# Nanobody variants against PqqD

The target is coenzyme PQQ synthesis protein D (PqqD) from Bacillota.

Target sequence: MKIKEGLILRNIAGSTVVVSTGEASLDFYGMIKLNQTGKVVWEGIDKGLSEKEIVLKLLDEYDVEKDIIESDVHNMINQMYEAGFLVDE

Starting nanobody, numbered sequentially along the chain: QVQLQESGGGLVQAGGSLRLSCAASAALFSRYDMGWYRQAPGKERAAAAAASRRKGTTAADSVKGRFTISRDNAKNTVYLQMNSLKPEDTAVYYCAADSPKFIEIEYWGQGTQVTVSS

All structures and binding outcomes here are computed predictions, and none comes from an experiment.

## The CDR3 strand and its neighbors

The first mutant carries E104W and E106D in the binder's CDR3, and the pair is expected to reduce affinity sharply. In the starting design, the backbones of E104 and E106 hydrogen-bond to those of target N35 and K33, much like paired β-strands. The mutant cannot be placed reliably on the target, so the fate of these bonds is unknown.

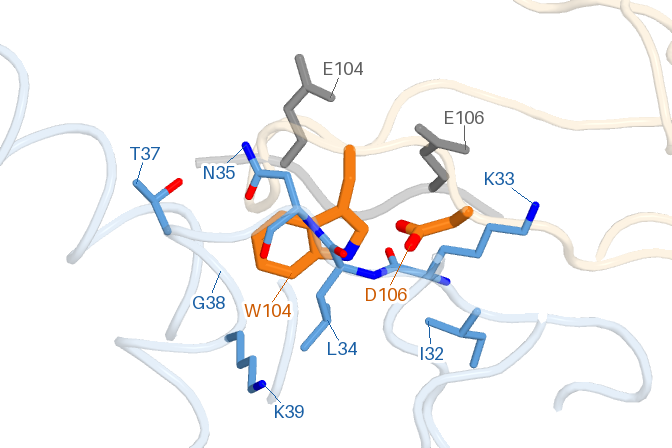
E104W and E106D overlaid on the earlier pose near target K33, L34 and N35, with old side chains gray, new ones orange and target residues blue. Dashes in these pictures mark polar contacts in a single prediction; the text counts only contacts that most of the models share.

With Y32F in CDR1 and I103L and I105V in CDR3, the modelled interaction becomes far weaker. Binder Y32 originally hydrogen-bonds to target Q79, I103 sits among target T37, V41, D72, V73 and M76, and I105 rests against L34 and M76. No dependable pose emerges. Although each swap is conservative, together they remove a hydroxyl and reshape two hydrophobic side chains, which may spoil a close fit.

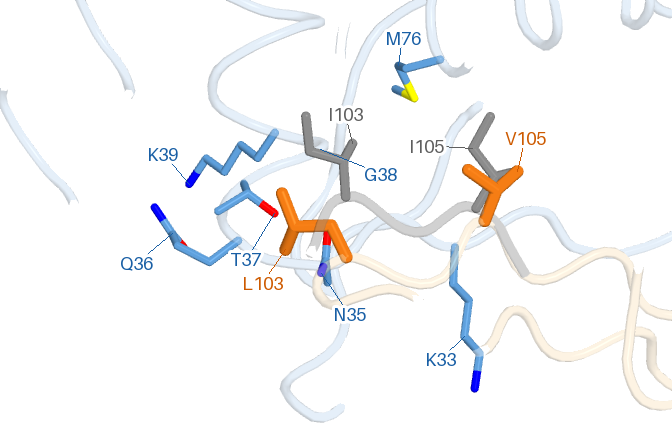
I103L and I105V overlaid on the earlier pose near target N35, T37 and M76.

Pairing E104D with E106D leaves predicted affinity about the same, and the starting design stays. D106 retains the backbone bond to target K33, while D104 only grazes N35 and loses its bonds there. Binder I103 shifts from target V41 and V73 toward I69. Since the first mutant also contains E106D, its loss points to the bulky tryptophan at 104.

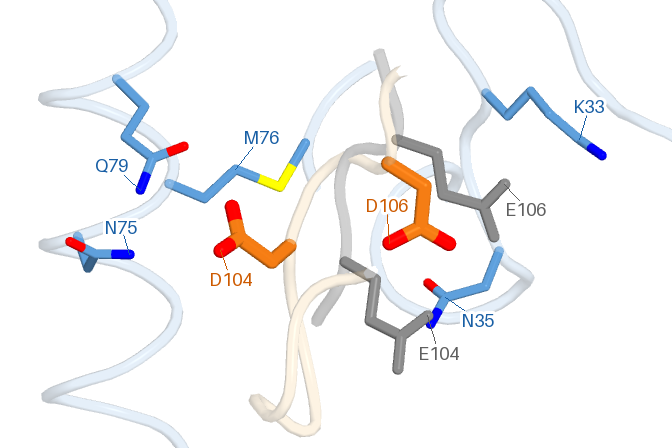
E104D and E106D with target K33, N35, M76 and Q79.

## The helical face and flanking contacts

A27S in CDR1, combined with F102R and Y107I in CDR3, is expected to hurt badly. Binder A27 scarcely reaches target E82, but F102 lies against target T37, Y62, V64 and I69, and Y107 against F28 and I32. The mutant's position is uncertain. Removing both aromatic rings and putting a charge into a largely nonpolar patch is a plausible cause.

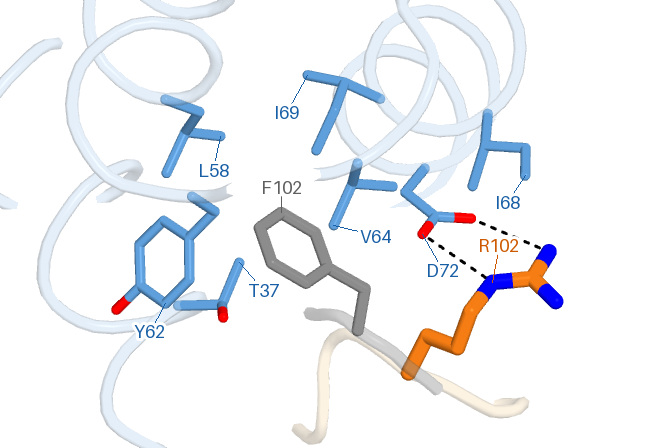
F102R with target T37, Y62, V64 and I69.

The modelled interaction also weakens greatly with F102V and I103M. V102 keeps the backbone hydrogen bonds to target N35, T37 and D72 but no longer reaches Y62, V64 or I69. M103 extends to target G38 and L58 while giving up the backbone bond to D72. The longer side chain apparently cannot make up for these losses.

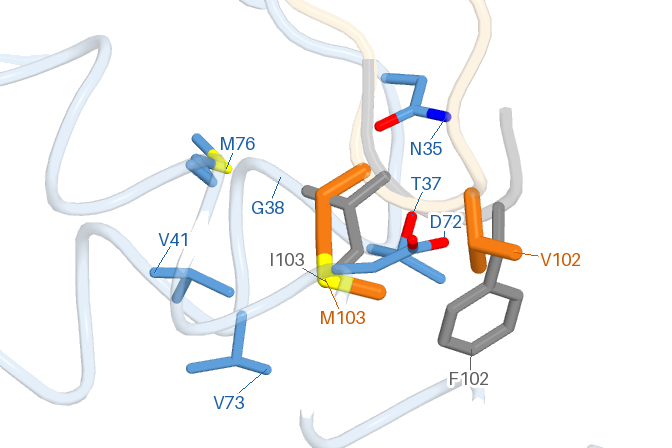
I103M and F102V with target N35, T37, V41, D72 and M76.

Y32W, E106I and Y107H together are expected to cause a large drop in affinity. They alter the binder residues that meet target Q79, K33 and the F28/I32 patch, respectively. Histidine is smaller and more polar than tyrosine and may cover that patch poorly, but without a trustworthy pose the cause stays unresolved.

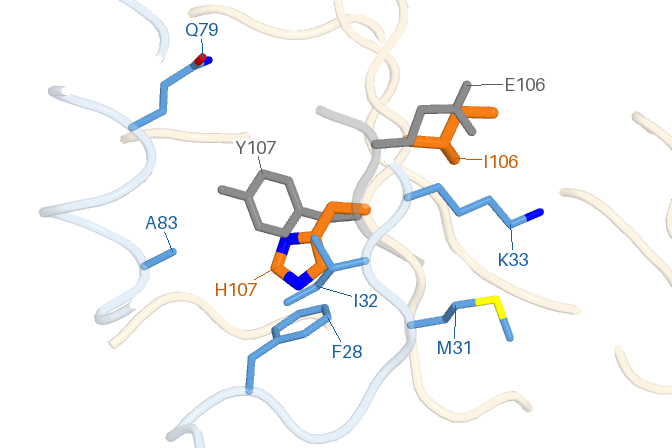
Y107H and E106I overlaid on the earlier pose near target F28, I32 and K33.

R53G in CDR2 and K101Q in CDR3 are expected to help, and this mutant becomes the best design so far. Binder position 53 has no lasting target contact before or after. K101 lies against target D72, whereas Q101 only brushes N35, D72, N75 and Q79. These contacts do not explain the gain, and neither swap can be credited alone.

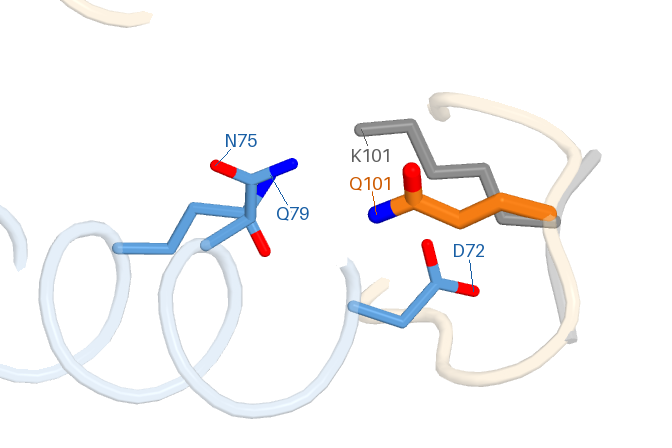
K101Q with target D72, N75 and Q79.

Adding Y32R, I103L and E104P to that design makes the modelled interaction much weaker. The swaps affect the binder's hydrogen bond to target Q79, its fit beside V41 and M76, and its backbone pairing with N35. The new pose is unreliable. Proline lacks an amide hydrogen and constrains the chain, so it may disrupt that pairing.

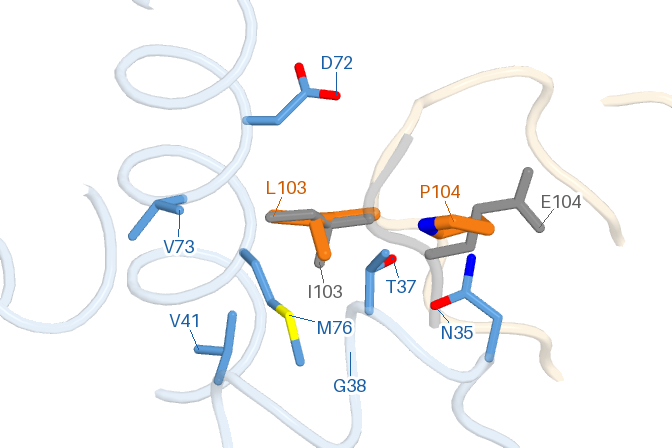
I103L and E104P with target N35, T37, V41 and M76.

## CDR1 and the contacts along CDR3

The combination of Y32D and E106L is expected to reduce affinity substantially. L106 preserves the backbone bond to target K33 and also leans against that residue. D32, however, loses hold of target Q79, and neighboring binder R31 trades its salt bridge with E82 for a hydrogen bond to Q79. The rearranged CDR1 contacts may account for the loss.

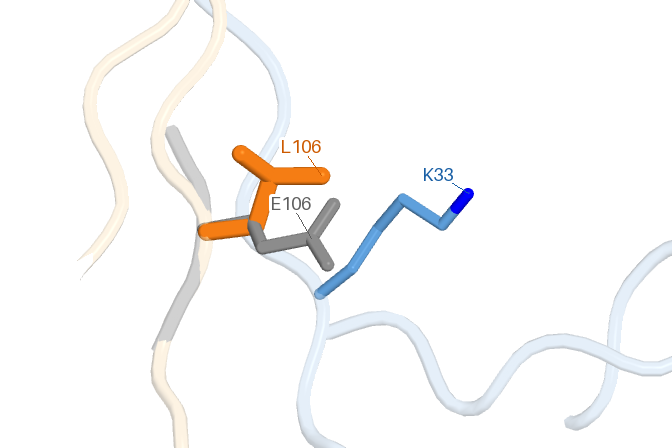
E106L with target K33.

Three CDR3 swaps, D98I, F102Y and E106N, are expected to enhance affinity, and all are carried forward. Position 98 stays out of steady contact, and N106 keeps the backbone bond to target K33. Y102 retains its backbone bonds and its contacts with target T37, V64 and I69, though not Y62 in this model. Binder Q101 now lies against target N75 and hydrogen-bonds to it. That new contact may contribute, but no single swap is isolated.

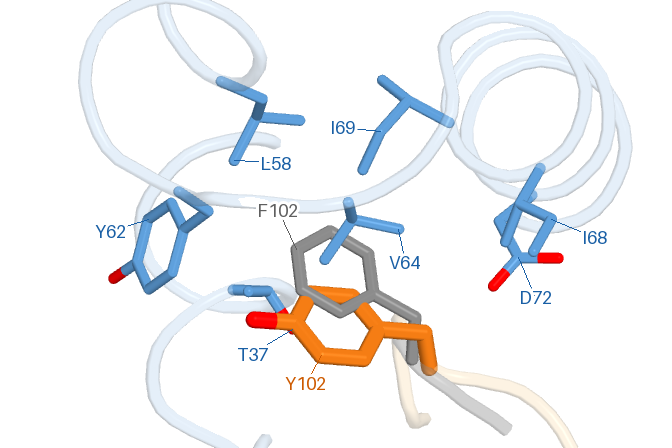
F102Y with target T37, Y62, V64 and I69.

The modelled interaction gets weaker when E104T and I105L are added. T104 keeps the backbone bonds to target N35 but no longer nestles against it. L105 still touches target I32 and L34, exchanging Q79 for F85. Binder I103 slips from target V41 and V73 toward I69, and Q101 eases off N75, suggesting that the loop seats less well.

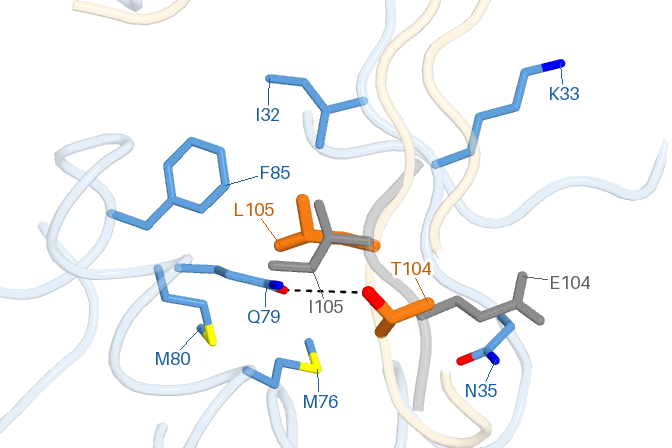
I105L and E104T with target I32, N35, Q79 and F85.

S30F in CDR1 together with E104Q is expected to enhance affinity, giving a new best design so far. Neither serine nor phenylalanine at binder position 30 engages the target consistently. Q104 reproduces the glutamate's bonds and contact with target N35. Removing a negative charge could suit this acidic target, but the contacts themselves offer no explanation.

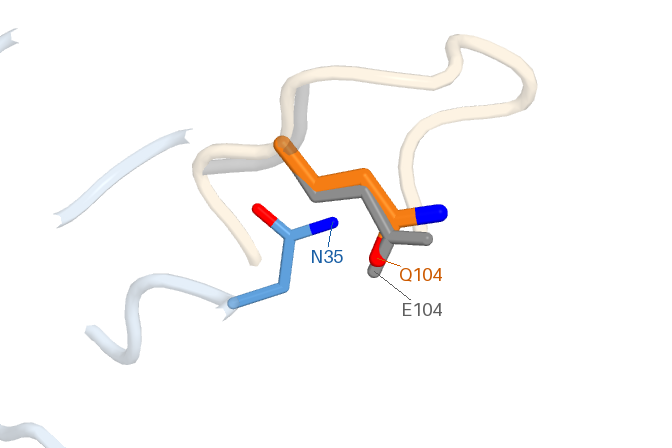
E104Q with target N35.

## The pocket around target V41 and M76

I103Y with N106G is expected to hurt severely. Binder I103 occupies the mostly nonpolar pocket lined by target T37, V41, V73 and M76, and N106 pairs with the K33 backbone. The prediction does not settle on a pose. Tyrosine may fit the pocket poorly, and glycine may leave the strand too flexible.

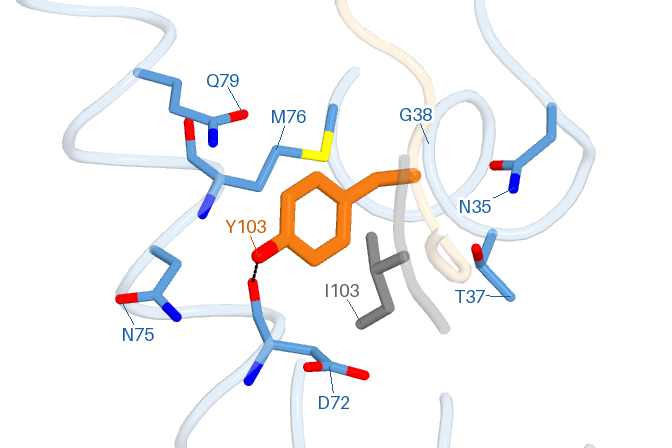
I103Y with target T37, D72 and M76.

A large loss of affinity is likewise expected from R31V and I103K. Valine cannot form the salt bridge that binder R31 makes with target E82, and lysine brings a charge to the pocket that holds I103. Either could matter, since no credible placement is found to distinguish them.

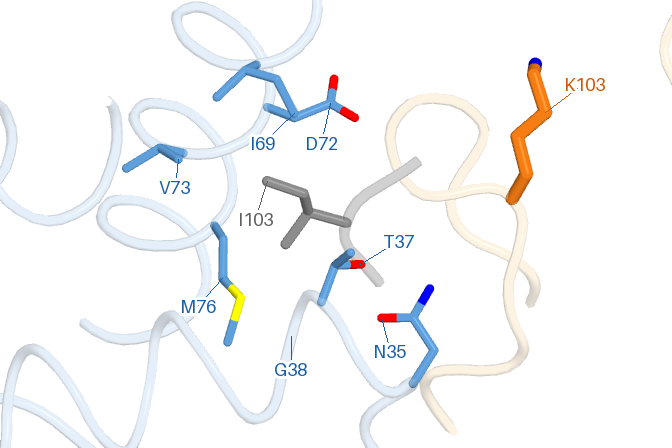
I103K overlaid on the earlier pose near target T37, D72, V73 and M76.

Y102I, I103Q and I105A leave the modelled interaction far weaker. The original side chains span the target's hydrophobic surface from Y62 and V64 through V41 and M76 to L34. The mutant's binding mode is undetermined, but losing a ring, adding a polar amide and shortening a side chain probably leave that surface poorly covered.

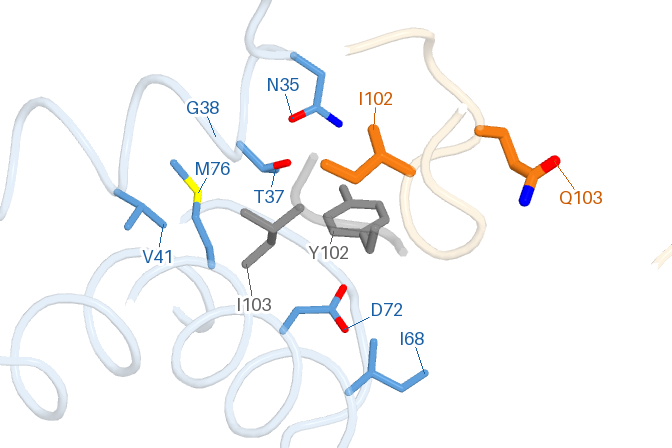
Y102I and I103Q overlaid on the earlier pose near target T37, V41, D72 and M76.

Swapping in Y32H and I103F is expected to reduce affinity greatly. Binder Y32 by now only skims target Q79, as does H32. F103 keeps the pocket contacts and adds target L58 and I69, but loses the backbone bond to D72. Binder Q101 and Y102 also pull back from target N75 and I69, respectively. The ring may reach farther at the cost of displacing the loop.

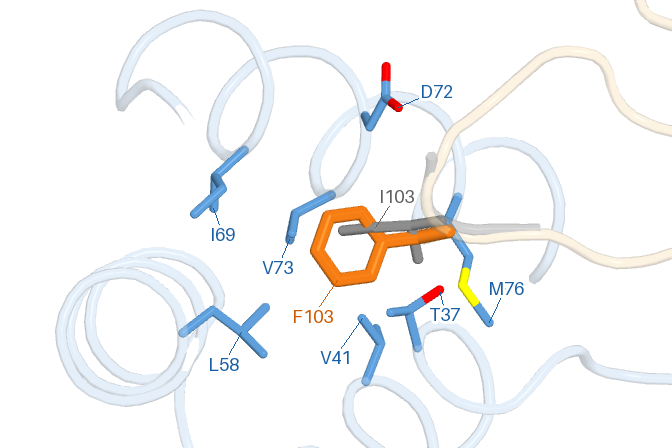
I103F with target V41, L58, I69, D72 and M76.

## The target strand around K33 and N35

Y32N plus N106M is expected to hurt. M106 maintains the backbone pairing and stretches along target K33, L34 and N35. N32 drops out of contact, while binder R31 and S99 engage target Q79, and Q104 adds a hydrogen bond to N35. Binder Q101 loses its contact with N75, but the largely added contacts do not clearly explain the decline.

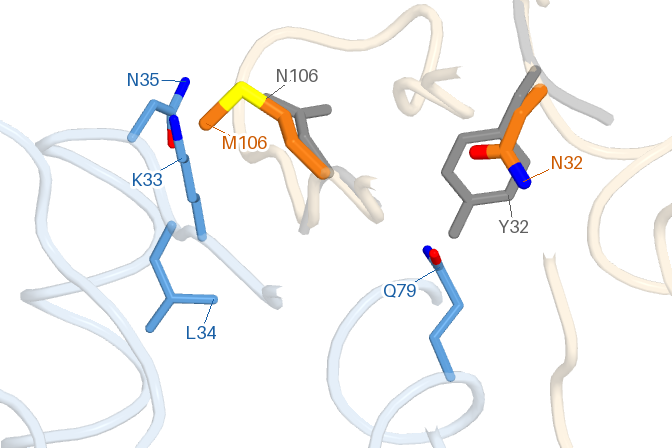
N106M and Y32N with target K33, L34, N35 and Q79.

With Q101N, Y102M and Q104H, the modelled interaction weakens. H104 gains a hydrogen bond to target N35, but the shorter N101 misses N75. M102 keeps its backbone bonds and target V64 while losing close contact with T37, Y62 and I69. Binder I103 withdraws from target V41, V73 and M76, and framework R45 approaches the like-charged target K33. The lost hydrophobic contact probably outweighs the extra bond.

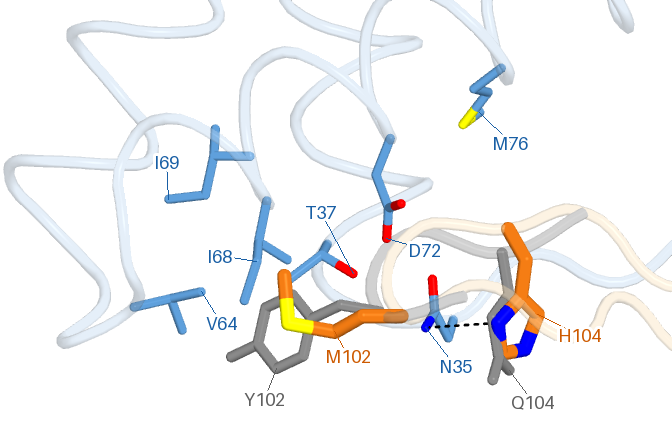
Y102M and Q104H with target N35, T37, V64 and I69.

Q104P and Y107V are expected to hurt considerably. Binder Q104 pairs with the backbone of target N35, and Y107 covers target F28 and I32. The mutant yields no convincing pose. Proline may again interfere with the pairing, and valine offers the patch much less surface than tyrosine.

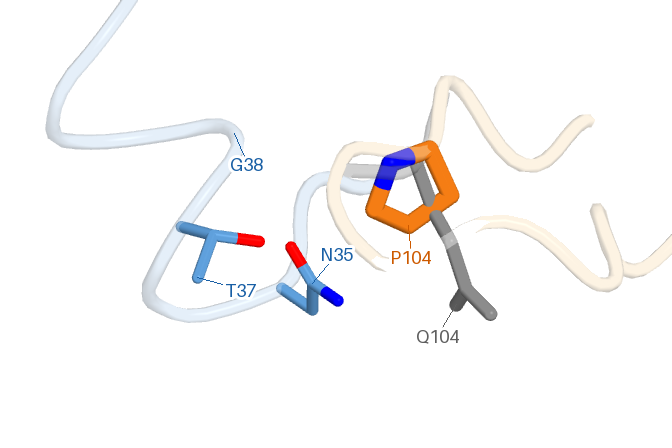
Q104P with target N35, T37 and G38.

## The resulting interface

The best design overall carries S30F, R53G, D98I, K101Q, F102Y, E104Q and E106N. Its modelled interaction is far stronger than that of the starting nanobody, and its interface is predicted with confidence.

Final sequence: QVQLQESGGGLVQAGGSLRLSCAASAALFFRYDMGWYRQAPGKERAAAAAASGRKGTTAADSVKGRFTISRDNAKNTVYLQMNSLKPEDTAVYYCAAISPQYIQINYWGQGTQVTVSS

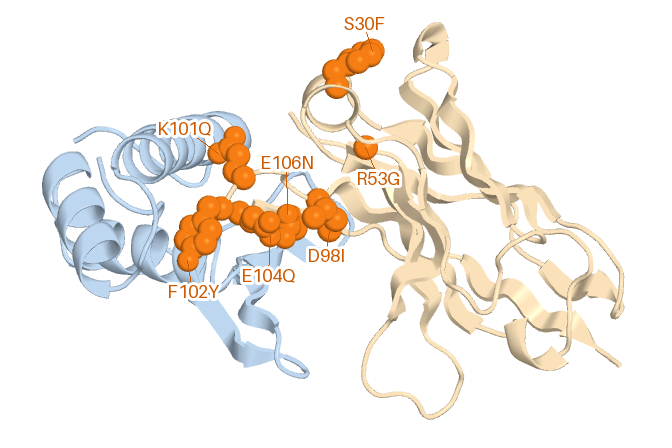
The whole final complex, with the target pale blue, the binder pale orange and the side chains that differ from the start as orange spheres.

The predictions favor a CDR3 that pairs with the target's strand while covering the adjacent hydrophobic surface. Binder positions 104, 106 and framework W108 make backbone bonds to target N35, K33 and M31. Glutamine at 104 and asparagine at 106 appear in improved designs, and aspartate is tolerated at both. Framework V2 and L4 rest against target F28, and Q110 against Y29.

Among side chains, the predictions favor phenylalanine or tyrosine at 102 for the target's V64 and I69 patch, isoleucine at 103 for the V41, V73 and M76 pocket, isoleucine at 105 beside L34, and tyrosine at 107 over F28 and I32. They also favor keeping binder R31 opposite target E82, Y32 near Q79, and glutamine at 101 beside D72 and N75. The swaps at 30, 53 and 98 accompany gains without lasting target contact, so their role is unclear.

Every mutant that replaces Y32, I103, I105 or Y107 fares worse, although each carries other swaps too. With that caveat, the predictions argue against changing these residues, removing the ring at 102, or placing proline or tryptophan at 104. Extra contacts seem to be of little use when they unseat the loop from the pocket or cost its backbone bond to target D72.